A binder for this site on a universal stress protein from Pseudomonadota has to cover exposed leucine and methionine side chains while accommodating the charged and polar groups nearby. Burying the former is generally favorable, but burying the latter without partners is costly.

The target sequence is: MKMLLPLDGSESSLLAVRHAIRLVREGLDASFVLANVQEPTHLYELMMTRDAAVVEEASAAAGAHALQAGAALLAEAGIACESEVATGDPSHMLVDILERYQCDAVIMSARGAGTLRAALMGSVSEALLHASPVPVTIVKADVVTEAPASQDEDE

The starting design, a 90-residue helical minibinder, is: GRREIIRQIRETRRQMAEVQAQGSRLLNEIYRRRARIRFIRRRGDSREARREIARLEREIEELERQLEVKIERYAELFFRLMRLLWELAQ

In silico complex, binder last:
């Protein structure tokens, strides 16, 4: 079984990775594809830089950085994964990736880096739920089990 | 007058949005093909793989030519918008 893990570099996106690790520890036989989708380059940027390669290198580096923590978590757990950075519309690129890698399912967080605090789901999660040809598992933060914080005052 | 300048600004912004959408579509097609090339290279270096990469590279070259047209059109519209904003400020 192969599963897609979309990551955007935020702590909330790592909830999906931690959930995936938990499932494997409970007996799921799976490997994973970590995916990051960088925003499409605006024509204004290309007009100003005159060098698409420079823009693409910066996007690739940012995408690789966004995947680092998730890849490290899977490696520590001894779980096989592949990584891909794409650029473009997130839902279209994620569907393209899951089709190319022949993924059977997606695990992703409800919210990403750009999600407003009041929103229940980010726009990428919502769009992927509509577009995905495979099951999507949405992982939410567990707010009901949050322990009281220890308070240390510095003076 | 001022009302006509504002109408032209709105029309110019609309045209810029259209060109941006066309450019984004072309960029998505380029990115998909580059991702496909990387995927193929990670899986091996067969004669079939090299042929497919060559085909994808030719498609990218054509898409890049089309993208240049959109970048040039966007620059024309951007310059027009700057001129209209300057005229409005007079």
């Amino acid at each position: 079984m192969k599963m897609l893990l979309p990551l955007d570099g935020s702590e909330s996106s790592l909830l999906a990775v931690r959930h995936a690790i938990r499932l494997v520890r409970e007996g799921l036989d799976a490997s994973f594809v970590l995916a990051n989708v960088q925003e499409p380059t605006h024509l204004y940027e290309l007009m100003m830089t005159r060098d698409a390669a420079v823009v693409e290198e910066a996007s690739a580096a940012a995408g690789a950085h966004a995947l680092q923590a998730g890849a490290a978590l899977l490696a520590e757990a001894g779980i096989a994964c592949e990584s891909e950075v794409a650029t473009g519309d997130p839902s279209h690129m994620l569907v393209d990736i899951l089709e190319r890698y022949q993924c059977d399912a997606v695990i992703m967080s409800a919210r990403g880096a750009g999600t407003l605090r009041a929103a229940l789901m980010g726009s990428v999660s919502e769009a992927l739920l509509h577009a995905s040809p495979v099951p999507v598992t949405i992982v939410k933060a567990d707010v009901v089990t949050e322990a009281p914080a220890s308070q240390d005052e510095d003076e | 007058g001022r009302r006509e300048i504002i109408r032209q600004i709105r029309e110019t912004r609309r045209q810029m949005a259209e060109v941006q959408a066309q450019g984004s579509r072309l960029l998505n097609e380029i990115y998909r093909r580059r991702a496909r090339i990387r995927f193929i290279r990670r899986r091996g270096d067969s004669r079939e793989a090299r042929r497919e990469i060559a085909r994808l590279e030719r498609e990218i070259e054509e898409l890049e030519r089309q993208l240049e047209v959109k970048i040039e059109r966007y620059a024309e519209l951007f310059f027009r918008l700057m001129r209209l904003l300057w005229e409005l400020a007079q």

Every structure and binding outcome here is computed, with nothing measured in the laboratory. Each candidate makes substitutions in the baseline, the best binder so far.

## Candidate 1

What happens when Y31N, R43H and I71L are combined?

The modelled interaction is essentially unchanged, so the baseline stays. The binder's Tyr31 hydrogen-bonds to target Thr41 and packs against Glu56 and Thr87, whereas asparagine reaches only Thr87. Binder position 43 trades its salt bridge with target Glu82 for a hydrogen bond. Leu71 keeps isoleucine's contacts with target Leu46 and Met47 and adds Leu43, perhaps offsetting the losses.

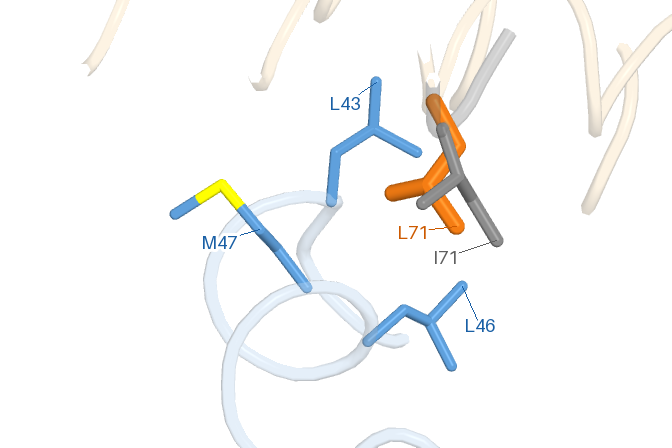
I71L beside target Leu43, Leu46 and Met47, with the old side chain gray, the new one orange and target residues blue. Dashes in these pictures mark polar contacts in a single prediction; the text counts only contacts that most of the models share.

## Candidate 2

How do A35G and E72D affect the design?

The calculation favors them, and both enter the baseline. On the binder's second helix, Glu72 has no lasting partner, but the shorter Asp72 forms a salt bridge with Arg50 in a target loop. Binder Tyr74 also gains contact with target Met47. Position 35 only grazes target Glu84 and Arg100 before and after. The new charge pair is a plausible cause, though it is not tested alone.

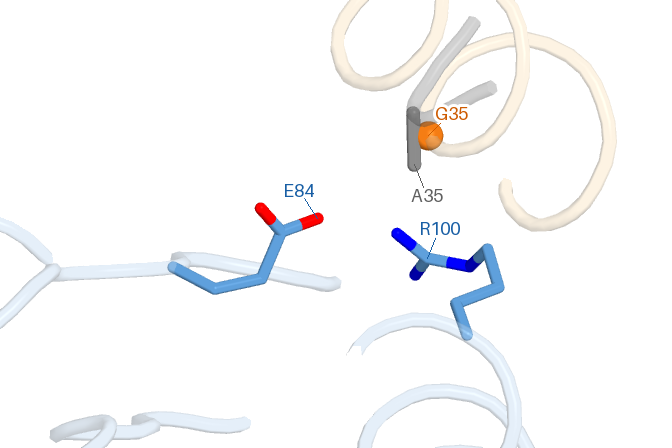
A35G near target Glu84 and Arg100.

## Candidate 3

What follows from R32K, R43W and Y74L?

The modelled interaction gets weaker, and no reliable binding arrangement emerges. In the baseline, binder Arg32 rests against target Asp96, Arg43 pairs with Glu82, and Tyr74 covers Leu43, Tyr44 and Met47. Tryptophan cannot form a salt bridge and leucine offers less surface than tyrosine, so either could contribute.

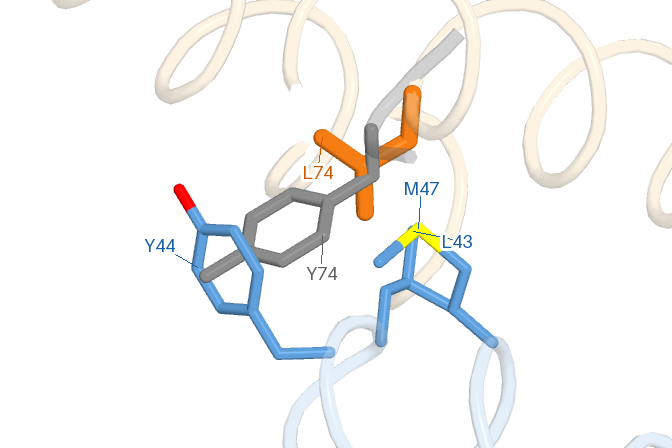
Y74L with target Leu43, Tyr44 and Met47.

## Candidate 4

How does the binder respond to R32I, R38A and I71P?

This set is disfavored by the calculation, which cannot place the binder with confidence. Alanine cannot reproduce the hydrogen bond from binder Arg38 to the backbone of target Val85, and Ile32 replaces a positive charge beside target Asp96. Proline may distort the helix where binder Ile71 meets target Leu46 and Met47.

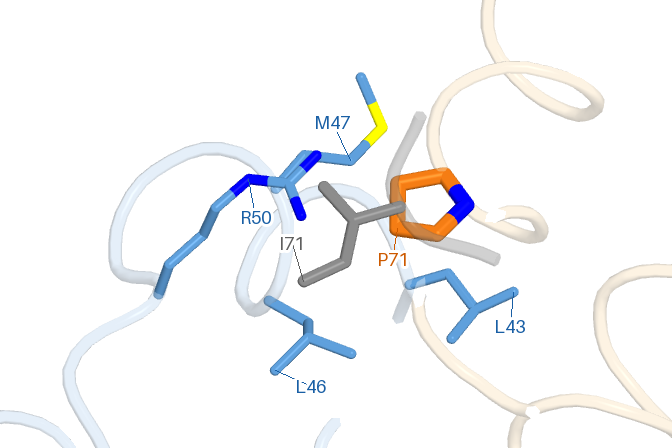
I71P near target Leu43, Leu46, Met47 and Arg50.

## Candidate 5

Where do R25P, L27I, R36H and R51A lead?

The modelled interaction gets stronger, and all four are carried forward. Binder Ile27 preserves leucine's packing on target Thr41 and Leu46. His36 settles against target Arg100, which arginine only brushed, possibly because repulsion between like charges is relieved. Binder Leu67 also picks up target Leu46. Positions 25 and 51 make no persistent target contact, and no single substitution can be credited.

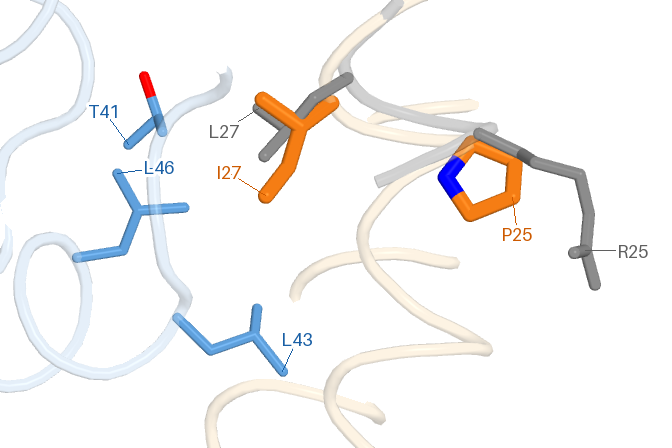
L27I and R25P, shown with target Thr41, Leu43 and Leu46.

## Candidate 6

What is the effect of Y31I with Y74F?

The calculation disfavors the pair. Binder Ile31 still packs on target Glu56 and Thr87 but loses the hydrogen bond to Thr41. Phe74 retains target Leu43, Tyr44 and Met47 but no longer touches His42. Both substitutions remove a hydroxyl, which suggests that nonpolar packing alone does not fully replace these tyrosines.

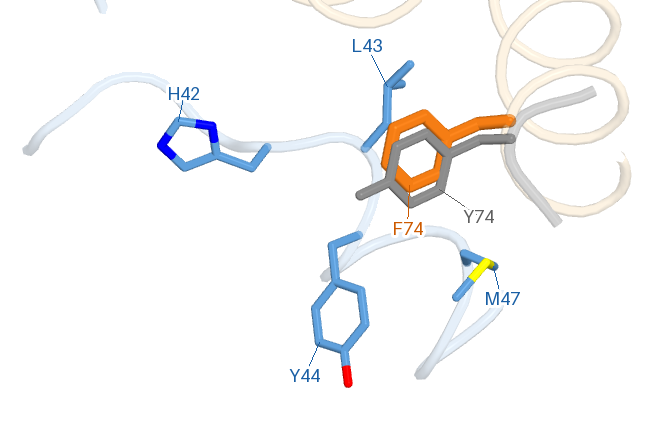
Y74F beside target His42, Leu43, Tyr44 and Met47.

## Candidate 7

How does a candidate with Q20Y, R32S and R43I fare?

Its modelled interaction gets much weaker, with no dependable placement on the target. The amide of binder Gln20 hydrogen-bonds to target His42 and the backbone of Leu43, an arrangement that a bulky ring is unlikely to copy. Ile43 also gives up the charge that pairs with target Glu82, while Ser32 replaces an arginine making only glancing contact.

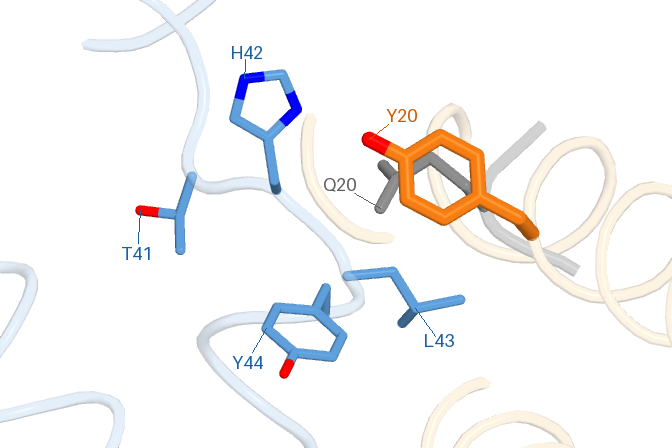
Q20Y near target Thr41, His42, Leu43 and Tyr44.

## Candidate 8

What do Q20G and F39V do together?

They are strongly disfavored by the calculation, and the binder's position becomes uncertain. Glycine has no side chain to make Gln20's hydrogen bonds. Farther along the first helix, binder Phe39 lies against target Arg100 and Tyr101, which valine may be too short to reach. Two separate anchors are probably lost at once.

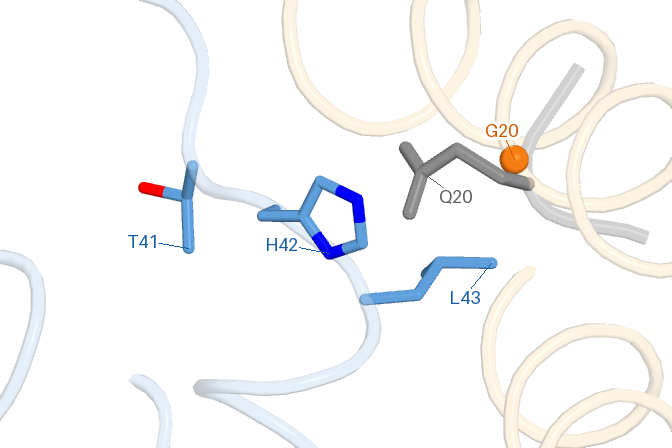
Q20G with target Thr41, His42 and Leu43.

## Candidate 9

What comes of I27A, Y31M and I71K?

A much weaker modelled interaction results, without a trustworthy structure for the complex. Binder Ile27 and Ile71 flank target Leu46 from different helices. Shrinking one and charging the other likely spoils that nonpolar cover, and Met31 lacks tyrosine's hydroxyl for bonding to target Thr41.

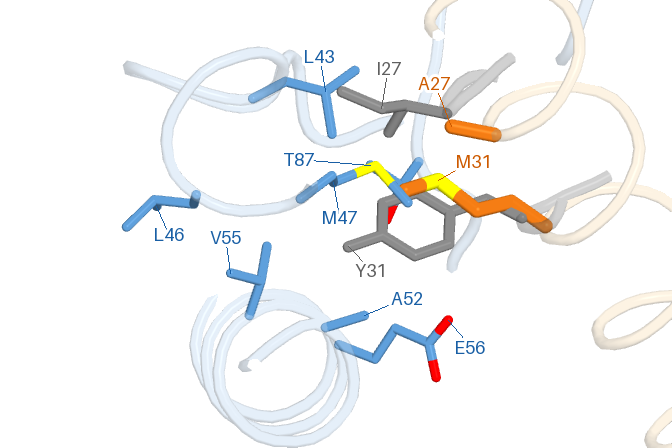
Y31M and I27A near target Leu43, Leu46, Met47, Ala52, Val55, Glu56 and Thr87.

## Candidate 10

How are Y31L and R34K received?

The modelled interaction gets weaker. Binder Lys34 keeps arginine's salt bridge to target Glu56, and binder Arg32 gains packing on target Asp96. Leu31 touches target Glu56 and Thr87 but cannot hydrogen-bond to Thr41. That loss is the likelier explanation, although the first candidate absorbs it alongside different substitutions.

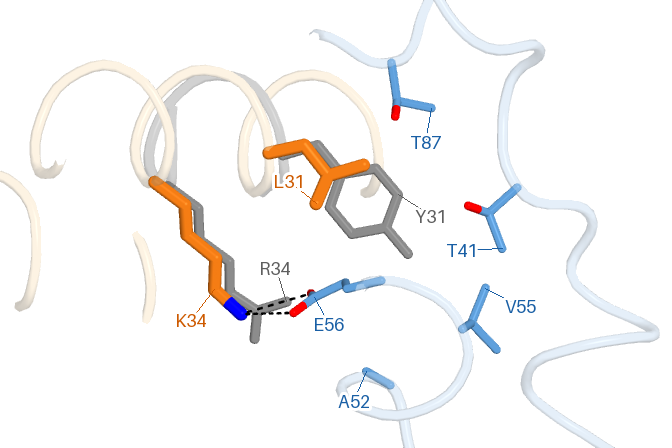
Y31L and R34K with target Thr41, Ala52, Val55, Glu56 and Thr87.

## Candidate 11

What changes with R38H, L67I and A75H?

The calculation strongly disfavors this combination and finds no convincing fit. Binder Arg38 forms a salt bridge with target Glu56 in this baseline, which the shorter, mostly neutral histidine is unlikely to keep. His75 may crowd target Met47, where alanine fits closely, and Ile67 reshapes a side chain lying against target Leu46.

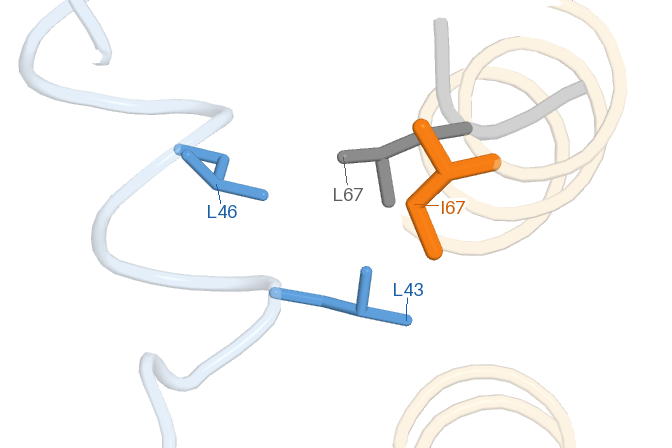
L67I beside target Leu43 and Leu46.

## Candidate 12

How do Y31V, K70V and A75G turn out?

The modelled interaction becomes far weaker. Binder Val31 keeps only target Thr87, losing Thr41 and Glu56. Gly75 scarcely reaches target Met47 and may also loosen its own helix. Val70 packs against target Leu43 more than lysine does, but apparently too little to compensate.

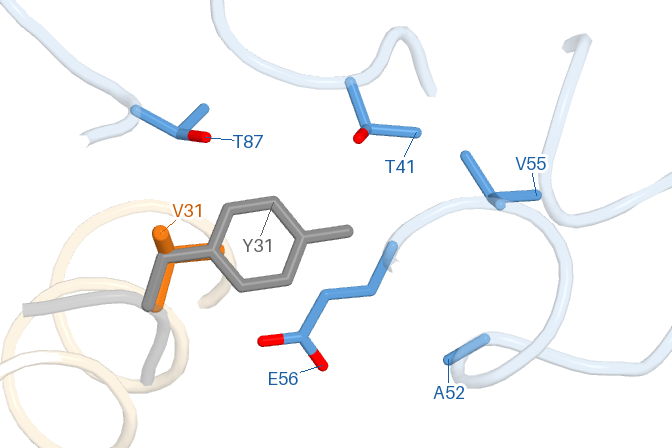
Y31V near target Thr41, Ala52, Val55, Glu56 and Thr87.

## Candidate 13

What results from pairing Y31L with G35T?

This candidate is disfavored by the calculation. Binder Thr35 packs on target Glu84, which glycine only skims, while Leu31 again keeps target Glu56 and Thr87 without the Thr41 hydrogen bond. Two setbacks sharing Y31L point toward the tyrosine, though neither isolates it.

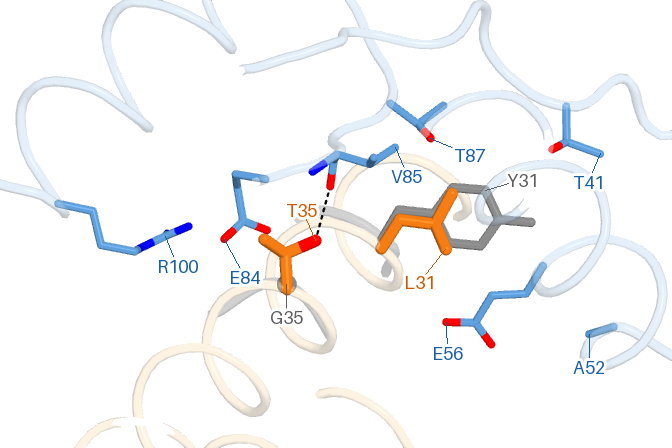
Y31L and G35T with target Thr41, Ala52, Glu56, Glu84, Val85, Thr87 and Arg100.

## Candidate 14

What about Q20K, F39Q, Y74L and F78I?

The modelled interaction weakens sharply, leaving no credible binding geometry. Three binder rings disappear: Phe39 from target Arg100 and Tyr101, and Tyr74 and Phe78 from the patch around target Tyr44 and Met47. Lys20, unlike glutamine, cannot accept hydrogen bonds. Any of these losses could matter.

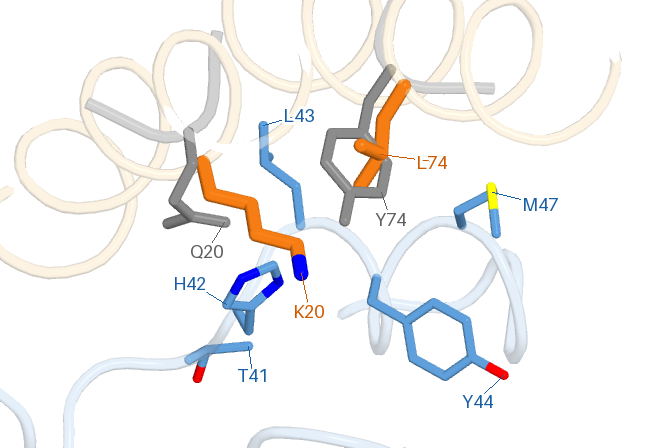
Y74L and Q20K, laid onto the earlier design's pose, with target Thr41, His42, Leu43, Tyr44 and Met47.

## Candidate 15

What is the outcome of E61A, V69P and E87A?

The calculation strongly favors them, and all three join the baseline. None of these second-helix positions touches the target consistently, before or after. Elsewhere, binder Asn28 gains a hydrogen bond to the backbone of target Asp89, and Tyr31 gains packing and a backbone hydrogen bond with target Ala52. Binder Tyr74 loses target Met47. A shift in the helices is possible, but the contacts do not reveal how these substitutions act.

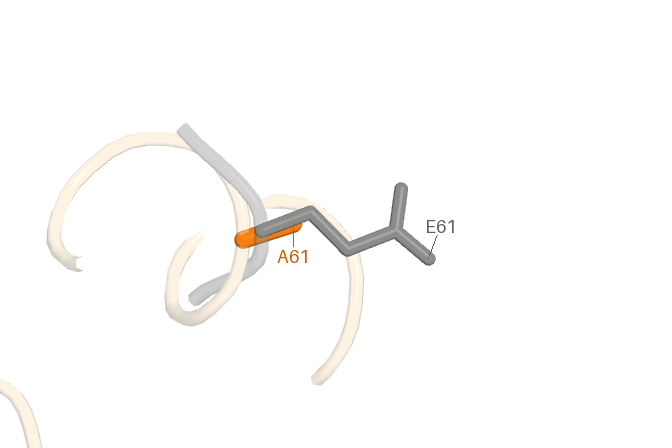
E61A, with no target residue close enough to be drawn.

## What the predictions favor

Candidate 15 is the best design overall, with a confidently modelled interface and a much stronger predicted interaction than the starting design.

Its sequence is: GRREIIRQIRETRRQMAEVQAQGSPLINEIYRRRGHIRFIRRRGDSREARAEIARLEREIAELERQLEPKIDRYAELFFRLMRLLWALAQ

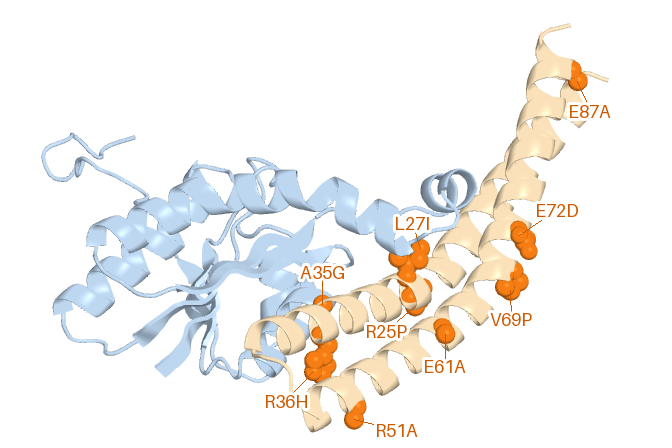
The final complex, with the target pale blue, the binder pale orange and side chains that differ from the start as orange spheres.

The predictions favor nonpolar cover for the target's Leu43, Tyr44, Leu46 and Met47: aliphatic side chains at binder positions 27 and 71, aromatic rings at 74 and 78, and a small alanine at 75. Beside that patch, they favor binder Gln20 and Tyr31, which both pack and hydrogen-bond, and Phe39 against target Arg100 and Tyr101.

Complementary charges complete the modelled interface. Binder Arg32 pairs with target Asp96, Arg34 with Glu56 and Glu57, Arg38 with Glu56, Arg42 with Glu84, Arg43 with Glu82, and Asp72 with Arg50.

Because substitutions always come in groups, these preferences are inferences. They argue against replacing binder Gln20, shrinking the contacting rings, making position 31 purely nonpolar, putting charge or proline at 71, or changing the size of Ala75.